Side-chain swaps in an antibody against a Microviridae nonstructural protein

An arginine ends the target's chain, at a site that also spans helices and strands. The target is a nonstructural protein from unclassified Microviridae, possibly just one domain of it, and the binder is an antibody Fv. All structures and binding outcomes here are computed, and none is measured experimentally.

Target: MKHAVFSVRDTCVGSFLLPMFFQNGAAAVRALGDAVNRPDKDNNFHQHPEHYQLYRVGDFDDETGMLESQVPEFLVDCQSLVR

Starting antibody: VH: QVQLQESGPGLVKPSETLSLTCTVSGGSISSGDYVWGWIRQPPGKGLEWIGSILNIRRTNYNPSLKSRVTISVDTSKNQFSLKMNSMTAADTAVYYCARDPDEDEVEHDFGADLRFLYWGQGTLVTVSS VL: QSALTQPPSVSGAPGQRVAISCTGSSADIGKDNYVHWYQQLPRTAPKLLIYGNDKRLSGVPDRFSGSQSGTSASLVITGLQPEDEADYFCQSFIINKQLAVFGTGTKVTVL

In silico complex, binder last:
Amino acid sequence: MKHAVFSVRDTCVGSFLLPMFFQNGAAAVRALGDAVNRPDKDNNFHQHPEHYQLYRVGDFDDETGMLESQVPEFLVDCQSLVR
Amino acid sequence: QVQLQESGPGLVKPSETLSLTCTVSGGSISSGDYVWGWIRQPPGKGLEWIGSILNIRRTNYNPSLKSRVTISVDTSKNQFSLKMNSMTAADTAVYYCARDPDEDEVEHDFGADLRFLYWGQGTLVTVSS
Amino acid sequence: QSALTQPPSVSGAPGQRVAISCTGSSADIGKDNYVHWYQQLPRTAPKLLIYGNDKRLSGVPDRFSGSQSGTSASLVITGLQPEDEADYFCQSFIINKQLAVFGTGTKVTVL
Repeated sequence: MKHAVFSVRDTCVGSFLLPMFFQNGAAAVRALGDAVNRPDKDNNFHQHPEHYQLYRVGDFDDETGMLESQVPEFLVDCQSLVR
Repeated sequence: QVQLQESGPGLVKPSETLSLTCTVSGGSISSGDYVWGWIRQPPGKGLEWIGSILNIRRTNYNPSLKSRVTISVDTSKNQFSLKMNSMTAADTAVYYCARDPDEDEVEHDFGADLRFLYWGQGTLVTVSS
Repeated sequence: QSALTQPPSVSGAPGQRVAISCTGSSADIGKDNYVHWYQQLPRTAPKLLIYGNDKRLSGVPDRFSGSQSGTSASLVITGLQPEDEADYFCQSFIINKQLAVFGTGTKVTVL
């Protein structure tokens, strides 16, 4: 089975955070939206949502163990997920 | 149970501005994290999403209509509104207001998805000279 | 942004199976979004029927089923009933545009 791979880009640093696995983009956006709206002072997604962007970056095949990269595909700005 | 009802003029002249209001009852527009939307349907044709407002503050509009559409909220009257400038005959349609499901009815996916469970009865707006 | 494509009409006799296709570009329907289905009886507002590709809303008969594969989705009605005569619309949500897109609509006629 292939598992979609996502990463959050920190636009202030110009780099991508450690990748994450979700079933699809909608699941990734839902999880990130929950993180954006968690009101912790140490939570950068909540404190600076304008700095973070979600991308799809590849797939992982759990039958072969292969990671398959793609050109990062933009999905959403974290600022758009603020409730 | 939440109920929605559209109100406004049934006839608008070309080039004029449409102003519609959706009155919400059986719930508060300012409580909870809901998406409130406007959708239209030309007679005998399909549905077109006009735009939505999330949690009384974040608006999103159909890019094809964005330049002439404004959605606003009046929490004191428990209402949200659609203003559409520069009306033409192509804008003749039934206009619906709607709200997304509660979390316990359907999973809430703010930003990840959108679908509408509660609908007004619709109001026909005719654009004619 | 164009509407999702549906056949203008389908028909079947009572008890038969009908299927309604819903197709779009990979931006409109793909691996990152879901397709929802609405039923619209004559002179009424749309009623949400299927959400998340294949989940029936409470009170929807199990003869209605949805699926999504590639850039297409399908609504299937098995055991067609006279009360199923209505218009049916698919709808997707394009995440990177925050845009809801409806299908062109399909009239189901029960013969």

Numbering runs sequentially along each chain. Antibody residues are marked heavy-chain or light-chain, and all others are the target's. Each trial alters the reference, the best design so far, and is compared with it.

What does light-chain Ile95→Gly do?

Prediction: The calculation disfavors it. In CDR-L3, the isoleucine rests against target Ala26, Val29 and Leu75, while the glycine variant cannot be placed reliably. Losing the side chain probably leaves this hydrophobic patch uncovered.

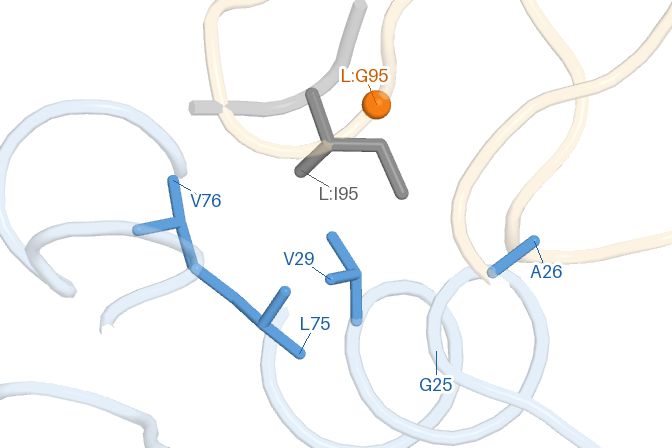
Light-chain Ile95→Gly is overlaid on the reference pose near target Ala26, Val29 and Leu75, with old side chains gray, new ones orange and target residues blue. The close-ups each come from a single predicted structure, whose polar contacts are dashed; only those that persist from model to model count as bonds in the text.

How does heavy-chain Phe110→Thr + light-chain Asp32→Asn + light-chain Ile95→Asn fare?

Prediction: Weaker binding is expected, and no dependable pose emerges. The swaps remove a ring lying against target Arg83, a charge paired with Arg56 and the hydrophobic contact with Val29. Any of these losses could be responsible.

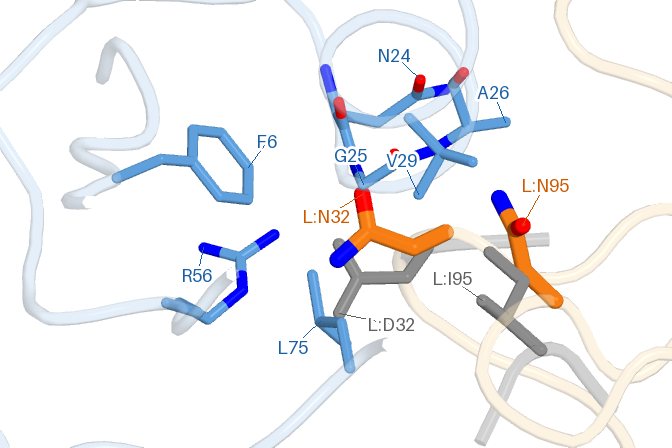
Light-chain Asp32→Asn + Ile95→Asn is overlaid on the reference pose near target Val29, Arg56 and Leu75.

What follows from heavy-chain Asp109→Tyr + heavy-chain Phe110→Ser + light-chain Asn96→Ser?

Prediction: This variant is predicted to bind more tightly and becomes the reference. In CDR-H3, the tyrosine lies against target Arg30, replacing a salt bridge, and the neighboring serine only grazes Arg83. Light-chain Ser96 keeps the backbone hydrogen bond to Leu75 and the contact with Phe74. Light-chain Asp32 now also meets Leu75, and light-chain Ile95 reaches Val76. No single swap can be credited.

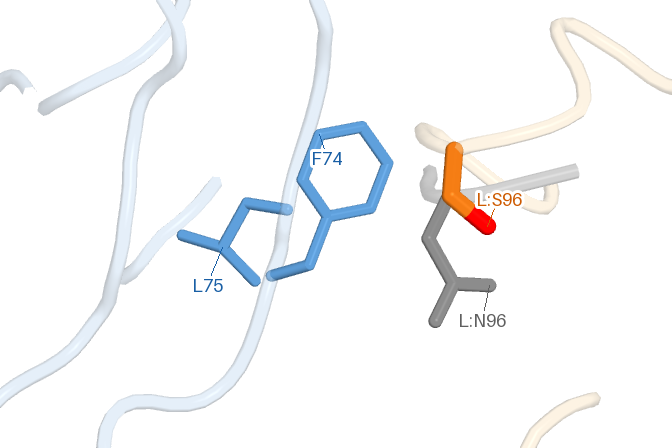
Light-chain Asn96→Ser appears beside target Phe74 and Leu75.

What is the effect of heavy-chain Gly111→Leu?

Prediction: It is predicted to be very harmful. This CDR-H3 glycine skims target Val29 and Leu81, and with leucine the binding arrangement becomes uncertain. The loop may need glycine's small size or backbone freedom.

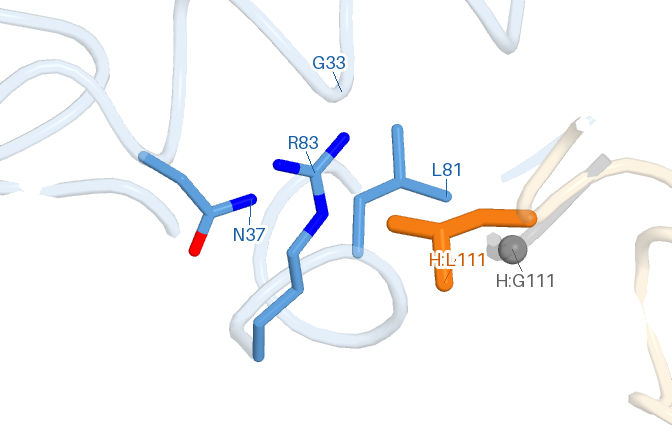
Heavy-chain Gly111→Leu is shown near target Leu81 and Arg83.

How about heavy-chain Ala112→Phe?

Prediction: The variant is expected to be a much weaker binder. Alanine's methyl group sits against Ala26 and Val29 on a target helix. With phenylalanine no trustworthy pose is found, suggesting that the ring is hard to accommodate.

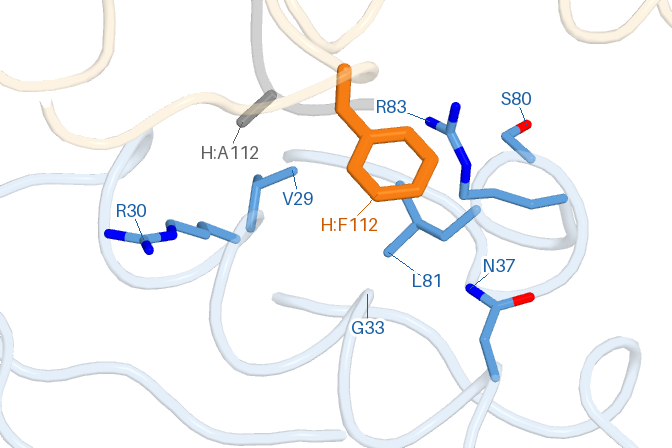
Heavy-chain Ala112→Phe is drawn with target Val29, Arg30 and Leu81.

And heavy-chain Ala112→Arg?

Prediction: The calculation strongly disfavors it and cannot settle the complex. A long, charged side chain replaces the small contact with target Ala26 and Val29. Bulk is a likely problem, perhaps worsened by repulsion from Arg30.

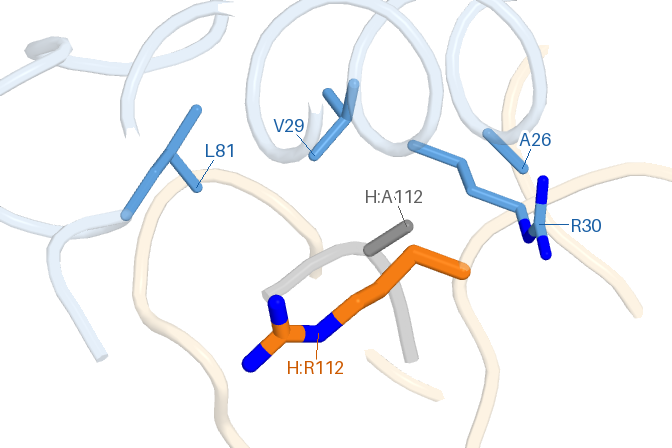
Heavy-chain Ala112→Arg is drawn with target Ala26, Val29 and Arg30.

What happens with light-chain Ser96→Met?

Prediction: Far weaker binding is predicted, with no reliable placement. Serine lies against target Phe74 and pairs backbone to backbone with Leu75. Such close approach to a strand may suit a compact side chain better than a long one.

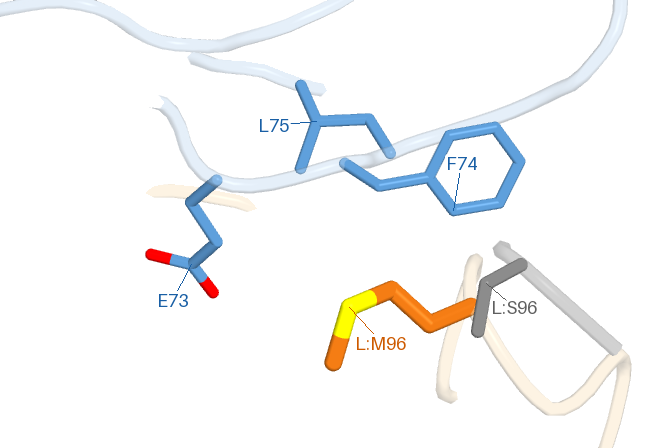
Light-chain Ser96→Met appears beside target Glu73, Phe74 and Leu75.

Where does heavy-chain Leu54→Asp lead?

Prediction: It is predicted to do considerable harm, leaving the pose in doubt. This CDR-H2 leucine only brushes target Arg83, so its contacts do not explain an effect this large.

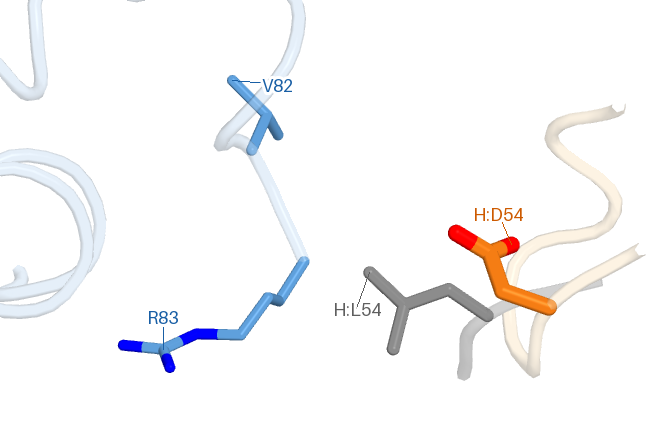
Heavy-chain Leu54→Asp is shown near target Val82 and Arg83.

What does light-chain Asp32→Lys bring?

Prediction: A much weaker binder is expected. In CDR-L1, the aspartate forms a salt bridge with target Arg56, hydrogen-bonds to the backbone of Gly25 and Ala26, and touches Leu75. Lysine yields no credible pose. Although it could complement nearby Glu73, losing the acid that faces Arg56 probably matters more.

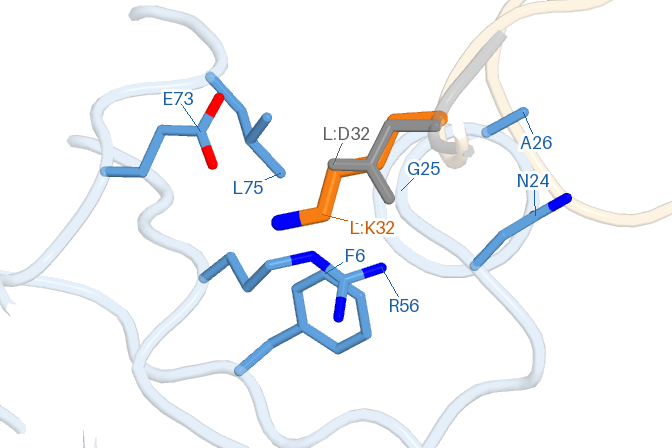
Light-chain Asp32→Lys is overlaid on the reference pose near target Gly25, Arg56 and Glu73.

How does light-chain Tyr34→Asp compare?

Prediction: It is heavily disfavored by the calculation, and the docking becomes unreliable. This CDR-L1 tyrosine hydrogen-bonds to target Asn24 and covers Ala26. Aspartate probably lacks the reach and the ring surface to do both.

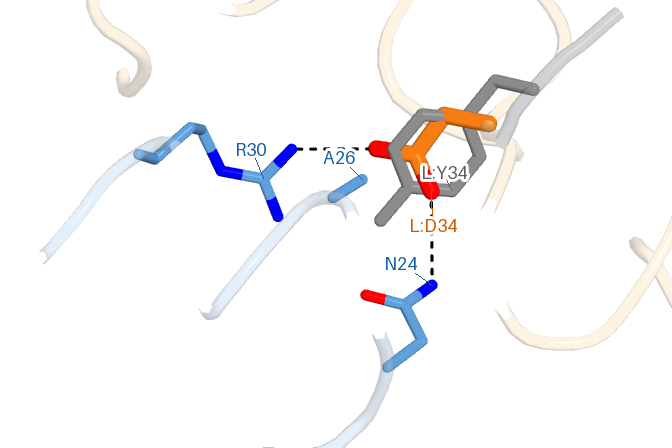
Light-chain Tyr34→Asp is drawn with target Asn24, Ala26 and Arg30.

What comes of heavy-chain Leu54→Ile + Gly111→Leu + Arg115→Leu?

Prediction: The combination is predicted to bind more weakly. Heavy-chain Ile54 grazes target Val82 instead of Arg83, and heavy-chain Leu111 skims Ser80, Leu81 and Arg83. Heavy-chain position 115 has no lasting target contact either way. Heavy-chain Asp33 and Ser110 gain contacts with Arg83 and Arg30, respectively. The glycine swap is a plausible cause, given its result alone, though here the complex can accommodate it.

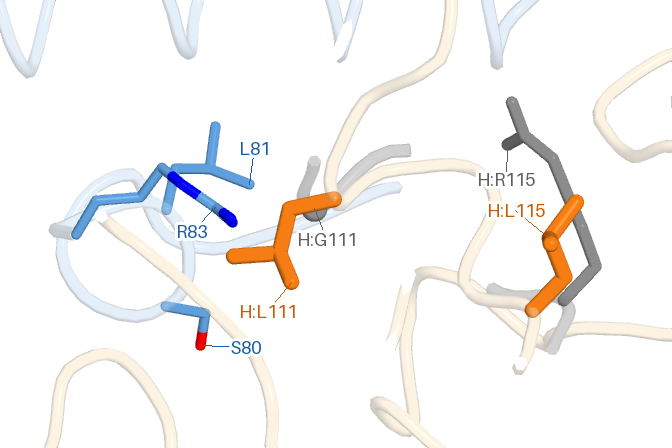
Heavy-chain Gly111→Leu + Arg115→Leu is shown with target Ser80, Leu81 and Arg83.

What about light-chain Lys31→Arg + Asp32→Gln?

Prediction: The pair is predicted to be harmful. The pose moves, and the arginine forms a salt bridge with target Asp59 while lying near positive Lys2 and Arg56. The glutamine hydrogen-bonds to Glu73, but the Arg56 salt bridge is gone. Light-chain Tyr34 also loses its hydrogen bond to Asn24, and light-chain Ile95 leaves Val29. The new bonds apparently fail to compensate.

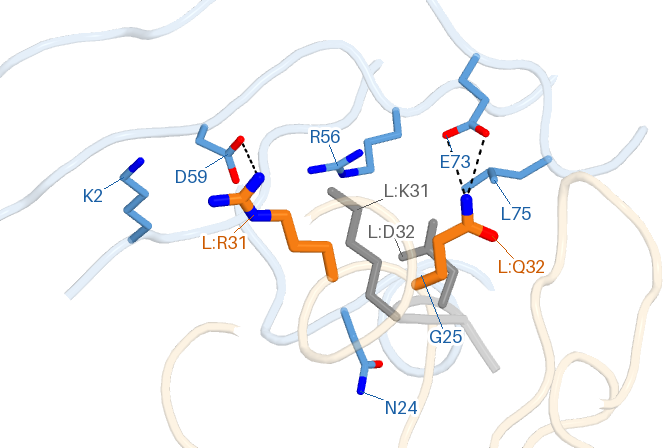
Light-chain Lys31→Arg + Asp32→Gln is drawn with target Arg56, Asp59 and Glu73.

How does heavy-chain Leu54→Gln + light-chain Asp32→Thr + light-chain Ile95→Leu turn out?

Prediction: Binding is expected to weaken sharply, and no convincing pose results. Threonine cannot form the salt bridge to target Arg56, leucine reshapes the side chain facing Val29 and Val76, and glutamine adds polarity near Arg83. Their individual effects cannot be separated.

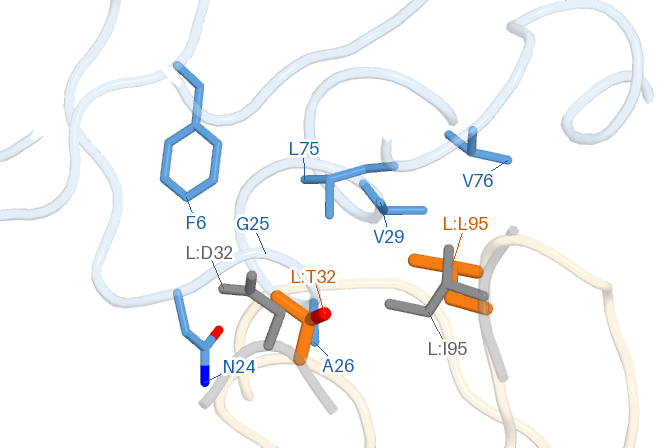
Light-chain Asp32→Thr + Ile95→Leu is overlaid on the reference pose near target Gly25, Val29 and Val76.

What does heavy-chain Ala112→Gly + Arg115→Leu do?

Prediction: The calculation favors it, making it the new reference. The glycine only brushes target Ala26, Val29 and Arg30, and the leucine, like the arginine before it, makes no sustained target contact. Heavy-chain Tyr109, however, gains a hydrogen bond to Gln23 and settles against Ala26 and Ala27. Removing the methyl may let the loop fit the helix better, but neither swap is tested alone.

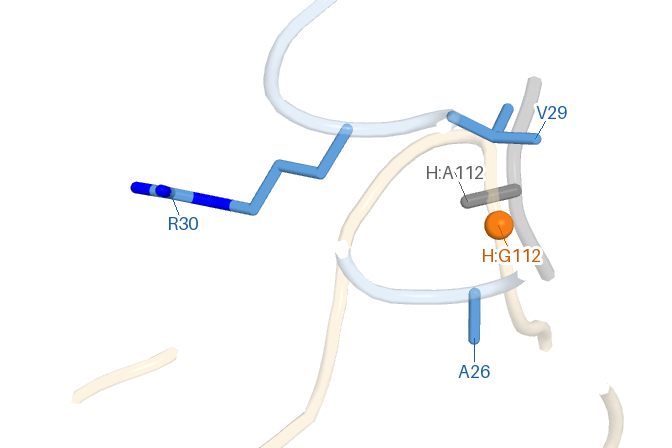
Heavy-chain Ala112→Gly appears beside target Ala26, Val29 and Arg30.

What follows from heavy-chain Glu103→Asp + heavy-chain Gly112→Phe + light-chain Ile95→Leu?

Prediction: This is expected to be a weaker binder. The shorter acid loses glutamate's salt bridge to target Arg30, and the leucine keeps Val29 and Val76 but not Ala26. The phenylalanine finds room against Val29, Gly33, Leu81 and Arg83, yet heavy-chain Tyr109 loses Gln23, Ala26 and Ala27. The ring may gain its contacts at the expense of the loop's fit.

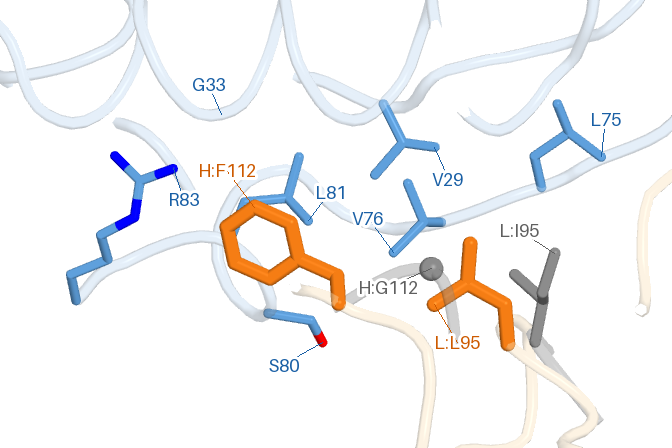
Heavy-chain Gly112→Phe + light-chain Ile95→Leu is shown near target Val29, Val76 and Leu81, with the reference overlaid on the new pose.

What is the effect of heavy-chain Tyr109→Arg + light-chain Asp32→Leu + light-chain Ser96→Arg?

Prediction: The variant is predicted to bind far more weakly. In an altered pose, heavy-chain Arg109 sits against like-charged target Arg83, away from the helix the tyrosine covered. The leucine meets Gly25, Val29 and Leu75 but cannot pair with Arg56, while light-chain Arg96 hydrogen-bonds to the backbone of Phe74 and Leu75. Heavy-chain Asp100 gains a salt bridge to Arg83, and heavy-chain Glu103 loses its own to Arg30. The added positive charge probably suits this arginine-rich site poorly.

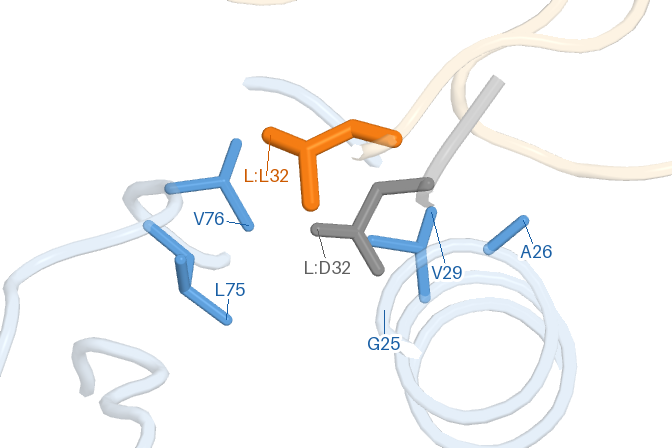
Light-chain Asp32→Leu is shown near target Gly25, Val29 and Leu75, with the reference overlaid on the new pose.

How does heavy-chain Ile56→Gly fare?

Prediction: It is predicted to be helpful and is carried forward. Neither residue keeps a contact with the target, so the contacts offer no explanation. An effect on the shape of CDR-H2 is possible.

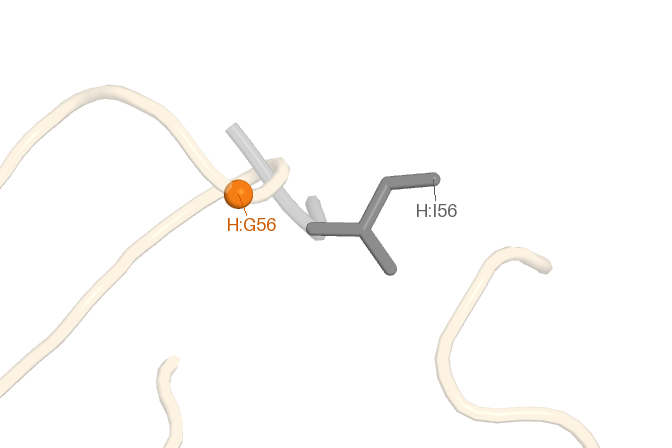
Heavy-chain Ile56→Gly is shown with no target residue close enough to draw.

The best design overall carries heavy-chain Ile56→Gly + Asp109→Tyr + Phe110→Ser + Ala112→Gly + Arg115→Leu, together with light-chain Asn96→Ser. It is predicted to bind far more tightly than the starting antibody, though confidence in its modelled interface is moderate.

Final antibody: VH: QVQLQESGPGLVKPSETLSLTCTVSGGSISSGDYVWGWIRQPPGKGLEWIGSILNGRRTNYNPSLKSRVTISVDTSKNQFSLKMNSMTAADTAVYYCARDPDEDEVEHYSGGDLLFLYWGQGTLVTVSS VL: QSALTQPPSVSGAPGQRVAISCTGSSADIGKDNYVHWYQQLPRTAPKLLIYGNDKRLSGVPDRFSGSQSGTSASLVITGLQPEDEADYFCQSFIISKQLAVFGTGTKVTVL

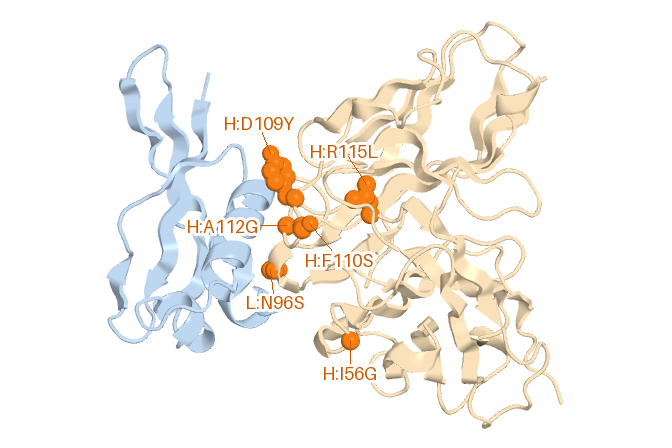
The whole final complex shows the target in pale blue, the antibody in pale orange and the changed side chains as orange spheres.

For the light chain, the predictions favor Asp32 facing target Arg56 and the backbone at Gly25 and Ala26, Tyr34 reaching Asn24, and hydrophobic Ile95 by Ala26. They also favor a compact residue at light-chain 96, whose backbone pairs with Leu75.

For the heavy chain, the favored design lays Tyr109 across target Gln23, Ala26, Ala27 and Arg30, with Glu103 supplying a counter-charge to Arg30. Glycines at heavy-chain 111 and 112 leave room beside the helix. Heavy-chain Leu54 and Arg57 hold the terminal Arg83, and heavy-chain Arg58 rests against Ser80.

The predictions argue against bulk at heavy-chain 111 and 112, long side chains at light-chain 96, and aspartate at heavy-chain 54 or light-chain 34. They also discourage stripping the side chain from light-chain Ile95 or giving up the acid that faces target Arg56.